Researcher: The target is protein-tyrosine-phosphatase from Notothenioidei, and the sequence may be a single domain of it. The binder is a nanobody.
Target sequence: MLQLCQVTRSLFISNCRSACSEELLQRENITFVINVSKKQPFPADVQRWQTLRIPVYDDPNEDLLSHFDRSADSIQQEALRGGRSLVYCKNGRSRSATICIAYLMKHREMKLFEAKLVRNI
Starting nanobody: QVQLQESGGGLVQAGGSLRLSCAASAALSSFLVMGWYRQAPGKERAAAAAANIFGGTEAADSVKGRFTISRDNAKNTVYLQMNSLKPEDTAVYYCAALSYRGVATLYWGQGTQVTVSS

Structure prediction before any mutation:
Amino acid sequence: MLQLCQVTRSLFISNCRSACSEELLQRENITFVINVSKKQPFPADVQRWQTLRIPVYDDPNEDLLSHFDRSADSIQQEALRGGRSLVYCKNGRSRSATICIAYLMKHREMKLFEAKLVRNI
Amino acid sequence: QVQLQESGGGLVQAGGSLRLSCAASAALSSFLVMGWYRQAPGKERAAAAAANIFGGTEAADSVKGRFTISRDNAKNTVYLQMNSLKPEDTAVYYCAALSYRGVATLYWGQGTQVTVSS
């Protein structure tokens, strides 16, 4: 089932298969696409989107920490200018969820008691 | 793989103070958020205070202004300074940490008892 899961008014998360559906991205008015993977593709007509690749494997030893500030700030800047961001990795459950949580903690005052709910995205 | 060990609980009179410590077996930079939950007798575990990796902090309304969370990265330890304690603060206090290494995983400590007598 292809779907983009909404995290905030302006932030979505998905797996790669859903993120590569240009129709779905257009329907949800996605303007910025963050790909948290080394090998997963961008949507075919990538020139239509602002994009950012965070080139990490799904591996506990990968350095996600060095990407938190830039990615969180980029998501916030897109939200402030009225855009809508999509963050994805292969399965949409680990790397992309981590980036979304980092954004929420930095810019949206995410509460600790809400953190466990985001794990289920 | 991550272990969290709480300490510093005990018996204290109302109006008193306690400082809880949570020592982590991994660097604190491994966690997006660390904090404290508490569970009073007959109640569900509820959030008390948390700090995120960016330095932001949060406290439940019932403890705001009285509880302060802090981190010591060199010691891999998070502290909860509890001031102006009330009998309703009596609970088991659990350290919790959300790891982002690999699959996002929420780790819990074993809990430390805090008892506030009137």
């Amino acid at each position: 089932m292809l779907q983009l899961c909404q995290v905030t008014r302006s932030l979505f998360i998905s797996n790669c298969r859903s993120a590569c559906s240009e129709e779905l991205l257009q329907r949800e008015n996605i303007t910025f696409v963050i790909n948290v993977s080394k090998k997963q593709p961008f949507p075919a007509d990538v020139q239509r989107w602002q994009t950012l690749r965070i080139p990490v494997y799904d591996d506990p030893n990968e350095d996600l920490l060095s990407h938190f500030d830039r990615s969180a700030d980029s998501i916030q800047q897109e939200a402030l200018r009225g855009g809508r961001s999509l963050v994805y990795c292969k399965n949409g459950r680990s790397r992309s969820a981590t980036i979304c949580i980092a954004y929420l903690m930095k810019h949206r005052e995410m509460k600790l008691f809400e953190a466990k709910l985001v794990r289920n995205i | 793989q991550v272990q969290l060990q709480e300490s510093g609980g005990g018996l204290v009179q109302a109006g008193g103070s306690l400082r809880l410590s949570c020592a982590a077996s991994a660097a604190l930079s491994s966690f997006l958020v660390m904090g404290w939950y508490r569970q009073a007798p007959g109640k569900e575990r509820a959030a008390a205070a948390a700090a995120n990796i960016f330095g932001g902090t949060e406290a439940a309304d019932s403890v705001k202004g009285r509880f302060t969370i802090s981190r010591d990265n060199a010691k891999n330890t998070v502290y909860l300074q509890m001031n102006s304690l009330k009998p309703e603060d009596t609970a088991v206090y659990y350290c919790a940490a959300l790891s982002y290494r690999g699959v996002a995983t929420l780790y819990w400590g074993q809990g430390t008892q805090v008892t506030v007598s009137s």
Every structure and every binding outcome discussed here is computed from structure-based predictions; none is a measurement.

Researcher: The first round joins two substitutions, A50S + Y100L, counting residues straight along each chain. Ala50 is in CDR2 and Tyr100 in CDR3. How does the pair fare?

Modeller: It ranks worse than the starting design, which remains the template. The contacts can't say why. Neither the starting nanobody nor this variant is placed on the target with any confidence, so there is no trustworthy interface to compare. The two changes also come together, so neither can be singled out.

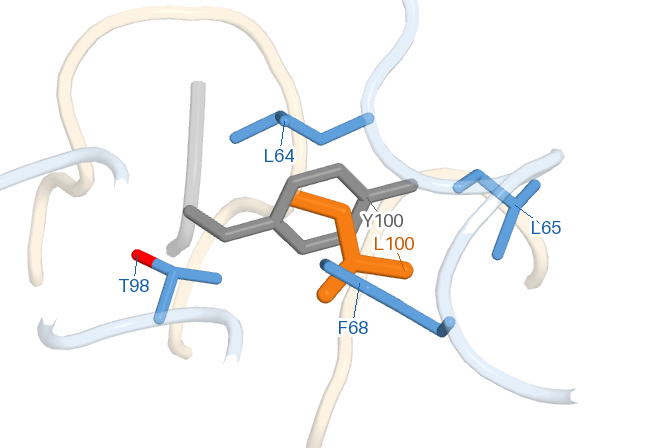
Y100L, with the old side chain in gray, the new one in orange and target residues Leu64, Leu65, Phe68 and Thr98 in blue. Dashes in these pictures mark polar contacts in a single prediction; the text goes by what most predictions agree on, which may be fewer bonds.

Researcher: Next is F54M + V103T. Phe54 sits in CDR2, and M54 would swap its aromatic ring for a flexible chain. Val103 is in CDR3, where threonine is similar in size but more polar. What happens?

Modeller: By the model, this pair is less likely to bind than the starting design, so the template doesn't change. Again, no reliable pose exists before or after, and the contacts leave the result unexplained.

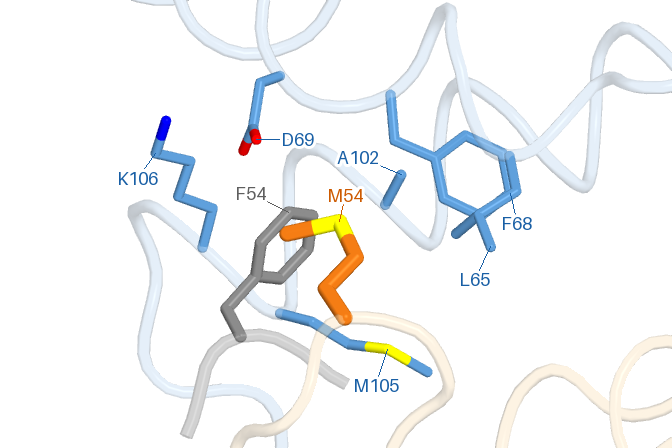
F54M, shown with target residues Leu65, Phe68, Asp69, Ala102, Met105 and Lys106.

Researcher: Now V33P + V103P, one proline in CDR1 and one in CDR3. Does the model favor it?

Modeller: Yes, it ranks better, and both prolines carry forward in the new template. The nanobody now has a pose the model trusts. Pro33 rests against the target's Met105 and Leu112, both in helices, while Pro103 only grazes Ser94 in a loop. Proline stiffens a backbone, which may help the loops hold a binding shape, but the round doesn't show which of the two matters more.

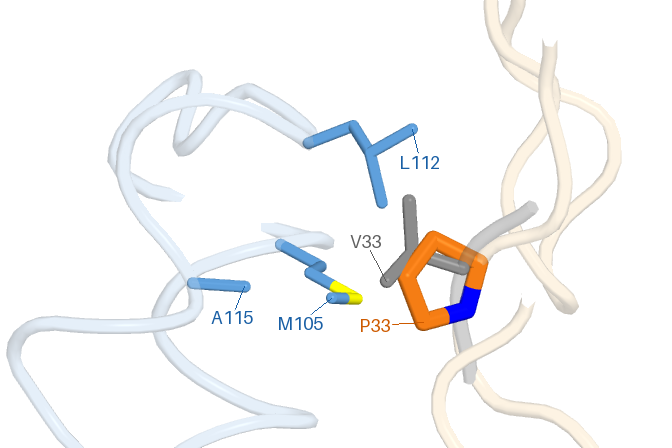
V33P, shown with target residues Met105, Leu112 and Ala115.

Researcher: With a pose to work from, consider L32V + I53V. Each trims an oily side chain, Leu32 in CDR1 and Ile53 in CDR2. What is the effect?

Modeller: The pair is predicted to destabilize the complex strongly, and the template stays. In the template, Leu32 nestles among the target's Phe68, Ile101 and Ala102, and Ile53 lies against Leu65. With both valines the confident pose is gone. The likely reason is that valine, though still oily, is smaller and fills less of that surface. The round can't divide the loss between the two positions.

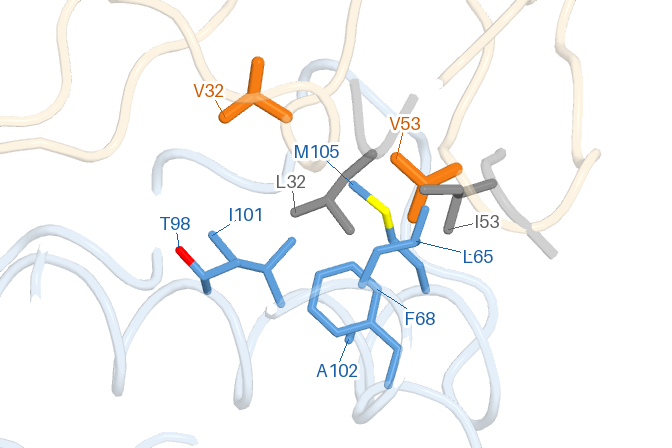
L32V and I53V, shown with target residues Leu65, Phe68, Thr98, Ile101, Ala102 and Met105.

Researcher: What about L32R alone, which puts a long, positively charged side chain at that same CDR1 position?

Modeller: It ranks far worse, and the template keeps Leu32. This time a single substitution is responsible. Leucine's contacts with the target's Phe68, Ile101 and Ala102 are no longer confidently predicted. Those neighbors are nonpolar, so a charged arginine probably pays a price for being buried among them.

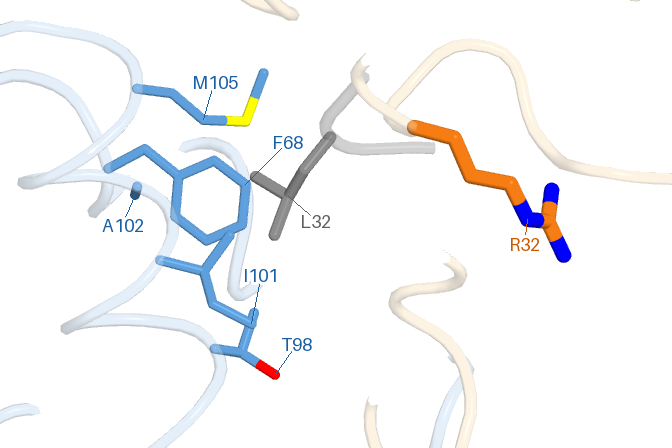
L32R, shown with target residues Phe68, Thr98, Ile101, Ala102 and Met105.

Researcher: The following round is N52V + F54D, both in CDR2. Asparagine loses its polar group, and phenylalanine gives way to a small acid. How does it rank?

Modeller: Far worse, so neither is kept. In the template, Asn52 touches the target's Met105, while Phe54 reaches Phe68, Asp69, Ala102, Met105 and Lys106. The variant has no dependable pose. Aspartate has neither the bulk nor the oily character to replace that broad aromatic contact, which may explain much of the drop, though the change at Asn52 could contribute.

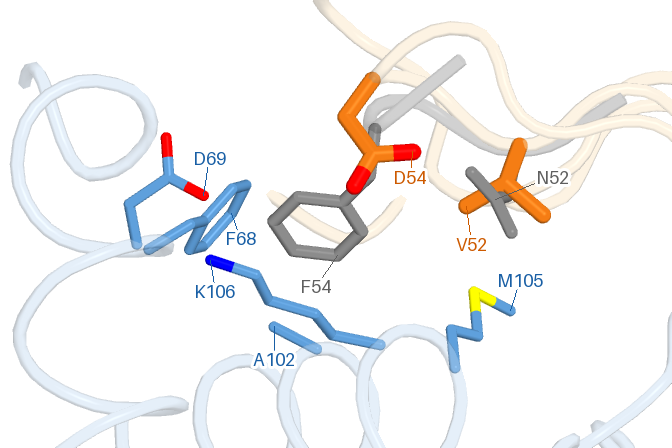
N52V and F54D, laid onto the earlier design's pose, with target residues Phe68, Asp69, Ala102, Met105 and Lys106.

Researcher: Now two aromatics come in together: I53W in CDR2 + P103Y in CDR3. Do the larger side chains help?

Modeller: No, the model finds this version less likely to bind, and the template is unchanged. Ile53 had been in contact with the target's Leu65, and Pro103 had lightly touched Ser94; neither contact is confidently kept. Tryptophan may simply be too bulky for the space isoleucine occupies. Losing Pro103 is an equally open explanation.

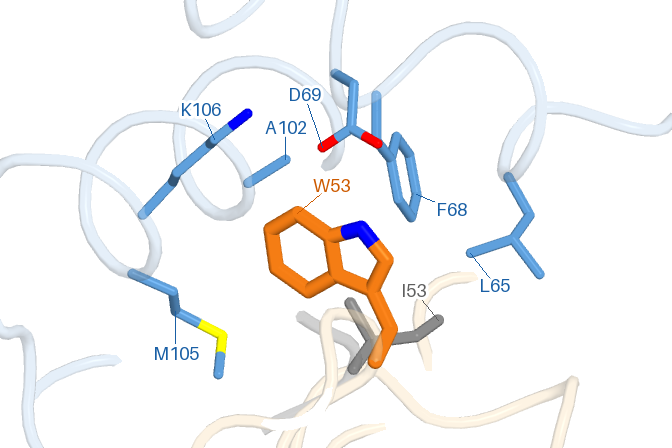
I53W, shown with target residues Leu65, Phe68, Asp69, Ala102, Met105 and Lys106.

Researcher: The next pair is E58Y + Y100L. Glu58, in CDR2, trades its charge for an aromatic ring, while Tyr100, in CDR3, loses one. What is the outcome?

Modeller: The complex is predicted to be strongly destabilized, and the template stands. Before the change, Glu58 lies against the target's Lys111, and Tyr100 against Phe68 and Thr98. Afterwards the model has no firm placement. One plausible factor is that E58Y removes a negative charge beside a positive lysine, but Y100L changes at the same time, so the blame is shared.

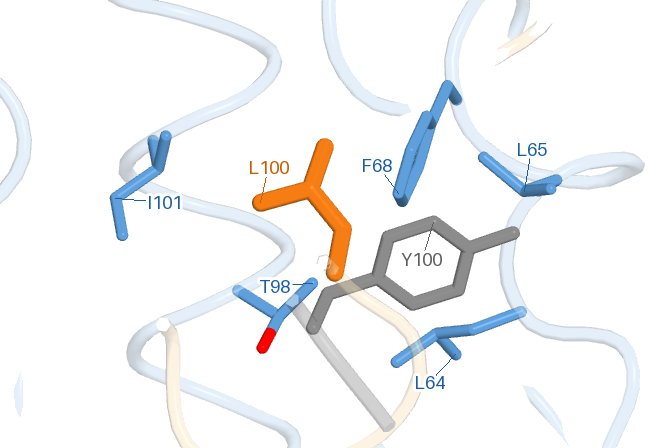
Y100L, shown with target residues Leu64, Leu65, Phe68, Thr98 and Ile101.

Researcher: E58K isolates that CDR2 position and reverses its charge. How does it do?

Modeller: It ranks far worse, and Glu58 stays in the template. Glutamate's contact with the target's Lys111 disappears along with the confident pose. The inference is fairly direct: lysine places a positive charge near another positive charge, where the two should repel.

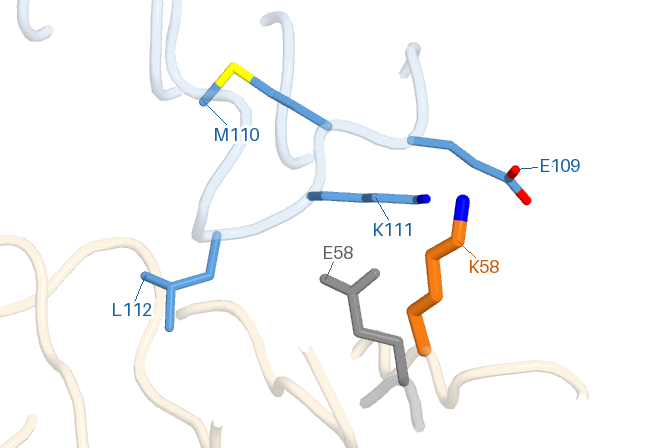
E58K, shown with target residues Glu109, Met110, Lys111 and Leu112.

Researcher: Y100H tests the CDR3 position by itself, exchanging tyrosine for a smaller ring. Does the model see a difference?

Modeller: Hardly any; it ranks about level with the template, which keeps Tyr100. His100 still contacts the target's Phe68 and Thr98, just as tyrosine does. Histidine is also a flat aromatic ring, which probably lets it stand in here.

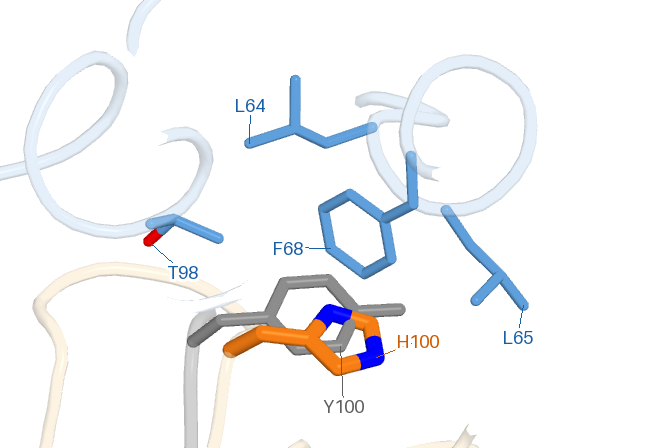
Y100H, shown with target residues Leu64, Leu65, Phe68 and Thr98.

Researcher: Back to CDR2 with N52D + F54R, which adds a negative charge at one position and a positive one at the other. What does the model say?

Modeller: It rates this version far less likely to bind, so the template holds. Asn52's contact with the target's Met105 and Phe54's wide contact, from Phe68 across to Lys106, are no longer confidently modelled. Arginine gives up the aromatic ring and brings a positive charge close to Lys106, a probable handicap. The effect of N52D can't be separated out.

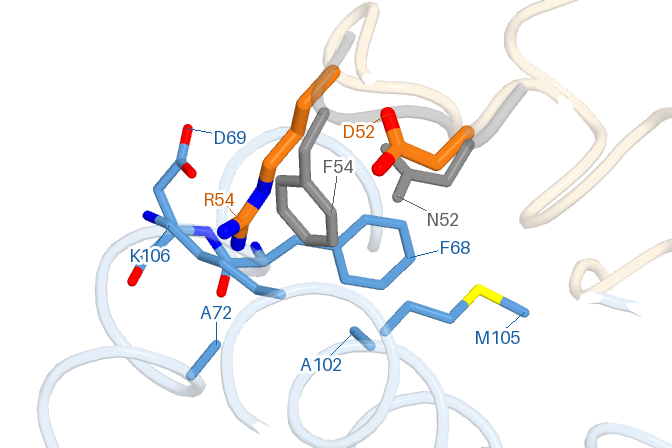
N52D and F54R, laid onto the earlier design's pose, with target residues Phe68, Asp69, Ala72, Ala102, Met105 and Lys106.

Researcher: The next round stays aromatic at both positions: F54W in CDR2 + Y100F in CDR3. Is that gentler?

Modeller: The pair still ranks worse than the template, though the drop isn't among the largest. The confident contacts of Phe54 and Tyr100 are both lost. Tryptophan is larger than phenylalanine and may not fit the same space, while Y100F removes only a hydroxyl group. Since they change together, that remains a guess.

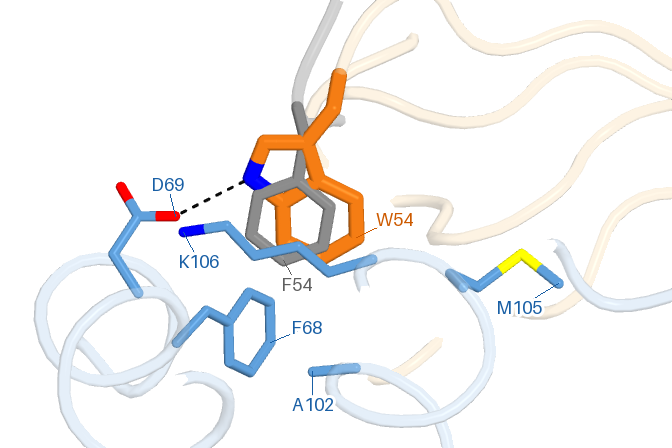
F54W, shown with target residues Phe68, Asp69, Ala102, Met105 and Lys106.

Researcher: E58D + Y100L keeps the negative charge in CDR2 but on a shorter side chain, and again puts leucine in CDR3. What happens?

Modeller: It is predicted to destabilize the complex by a large margin, and the template is retained. Contacts with the target's Lys111, from position 58, and with Phe68 and Thr98, from position 100, are no longer reliably placed. Leucine is oily but lacks a ring, which may be part of the problem; the shorter acid may be another part.

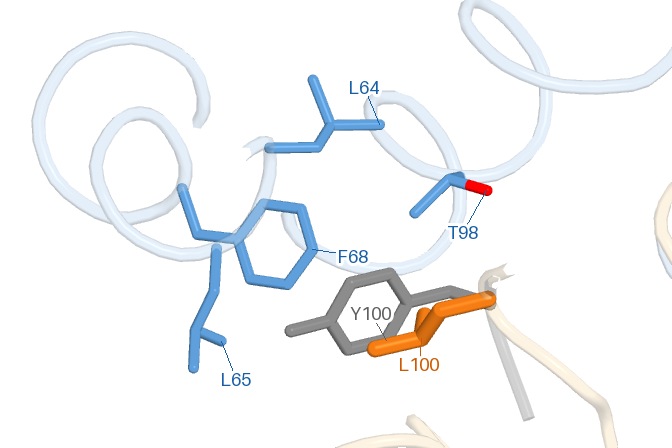
Y100L, shown with target residues Leu64, Leu65, Phe68 and Thr98.

Researcher: Now S29G + Y100T. Ser29 is in CDR1, and glycine removes its side chain; threonine at position 100 is small and polar. Where does this rank?

Modeller: Worse, so the template remains. Ser29 has only a faint contact with the target's Leu65, whereas Tyr100 has the fuller one with Phe68 and Thr98. Neither survives with confidence. Threonine's lack of an aromatic ring is a reasonable suspect, although S29G can't be cleared.

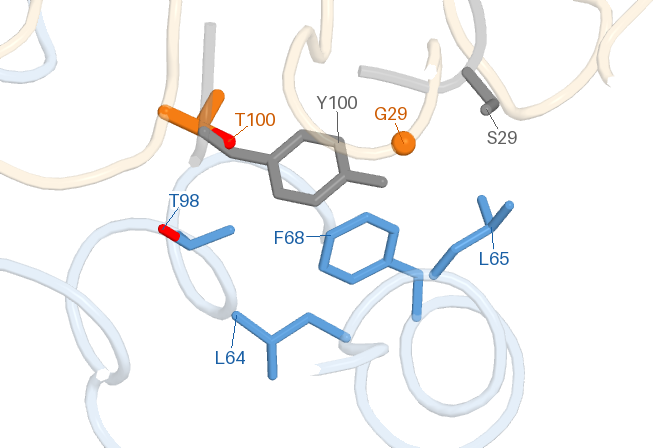
S29G and Y100T, shown with target residues Leu64, Leu65, Phe68 and Thr98.

Researcher: A104P is a single substitution in CDR3, right after Pro103. What does another proline do?

Modeller: It is predicted to stabilize the complex by a large margin, and A104P joins the template. Ala104 had only brushed the target's Ile101; Pro104 sits firmly against Ala97 and Ile101, both helical. Elsewhere, the nanobody's framework residue Tyr37 gains contact with Phe113. Proline offers more nonpolar surface than alanine, which probably suits this patch.

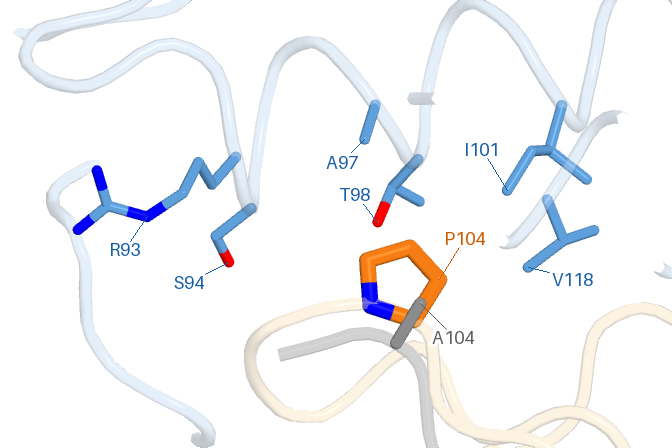
A104P, shown with target residues Arg93, Ser94, Ala97, Thr98, Ile101 and Val118.

Researcher: P33A + E58Q revisits two positions. Alanine replaces the CDR1 proline gained earlier, and glutamine replaces the CDR2 glutamate while keeping a similar size. How does the model respond?

Modeller: By the model, this version is far more likely to bind, and both substitutions enter the template. Ala33 keeps proline's contacts with the target's Met105 and Leu112. Gln58 exchanges the contact with Lys111 for hydrogen bonds from its side chain to the backbone of Glu109 and Met110. Pro104 also gains Thr98, while the nanobody's Leu98 loses Ile101. The new hydrogen bonds are a likely source of the gain, but P33A may contribute too.

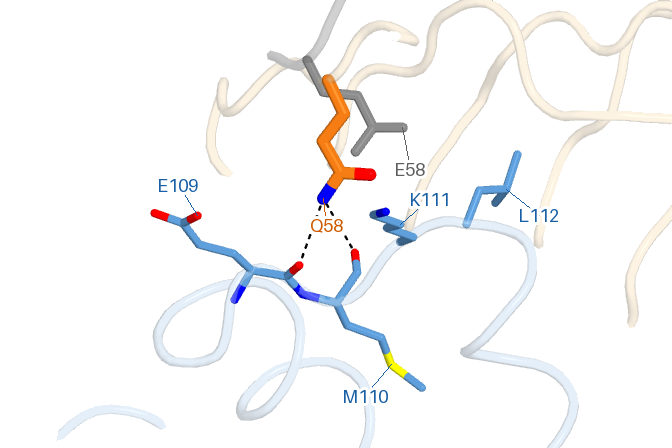
E58Q, shown with target residues Glu109, Met110, Lys111 and Leu112.

Researcher: The next round is N52Y + P104R, placing a large ring in CDR2 and a long, charged side chain in CDR3. What is the result?

Modeller: It ranks far worse, and neither change is kept. In the template, Asn52 contacts the target's Met105 and its side chain hydrogen-bonds to that residue's backbone. Pro104 touches Ser94, Ala97, Thr98, Ile101 and Arg119. The variant has no confident pose. Arginine brings a positive charge near Arg119 and into a partly oily patch, a probable penalty, though N52Y may also do harm.

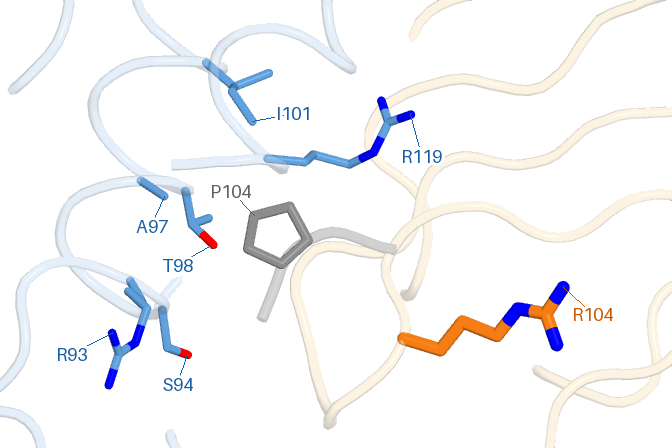
P104R, laid onto the earlier design's pose, with target residues Arg93, Ser94, Ala97, Thr98, Ile101 and Arg119.

Researcher: Which design ends up ranked best, and how does it differ from the start?

Modeller: The best is the template from the P33A + E58Q round. Relative to the starting nanobody it carries V33A, E58Q, V103P and A104P, and it ranks far better, with a confidently predicted interface.
Final nanobody: QVQLQESGGGLVQAGGSLRLSCAASAALSSFLAMGWYRQAPGKERAAAAAANIFGGTQAADSVKGRFTISRDNAKNTVYLQMNSLKPEDTAVYYCAALSYRGPPTLYWGQGTQVTVSS

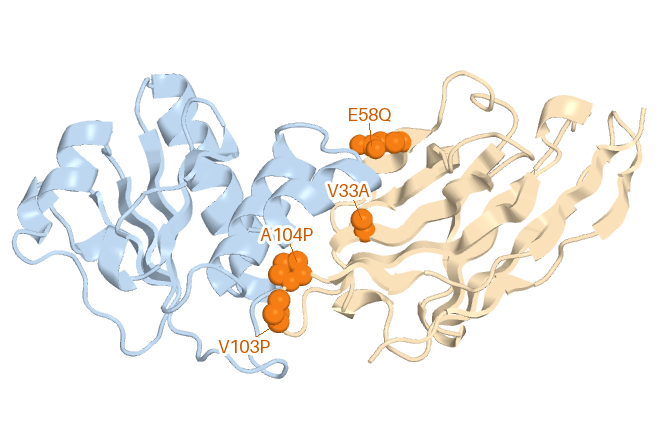
The whole final complex, with the target in pale blue, the nanobody in pale orange and the side chains that differ from the start as orange spheres.

Researcher: So what does this target want from a binder?

Modeller: The predictions favor a mostly nonpolar surface that covers the target's helices, with a few well-placed polar contacts at its edges.

In CDR1, position 32 wants leucine: arginine alone is strongly disfavored, and valine fails in a pair. Position 33 accepts a small residue, alanine or proline, against Met105 and Leu112.

In CDR2, phenylalanine at 54 has the broadest contact, and no replacement tried there ranks better, though each came with a partner. Isoleucine at 53 and asparagine at 52 look worth keeping, with the same caution. Position 58 favors glutamine, which can bond to the backbone of Glu109 and Met110; lysine there, near Lys111, is clearly disfavored.

In CDR3, position 100 suits an aromatic ring: histidine matches tyrosine, while leucine and threonine appear only in pairs that rank worse. So does phenylalanine, so a ring may not be sufficient. Proline at 104 is the best-supported gain, and proline at 103 accompanies it, touching Ser94.

What to avoid, on these predictions, is charge pushed into the oily center around Phe68, Ile101 and Ala102, and positive charge near Lys106, Lys111 or Arg119. Extra bulk at 53 or 54 also looks risky, though only paired substitutions speak to that.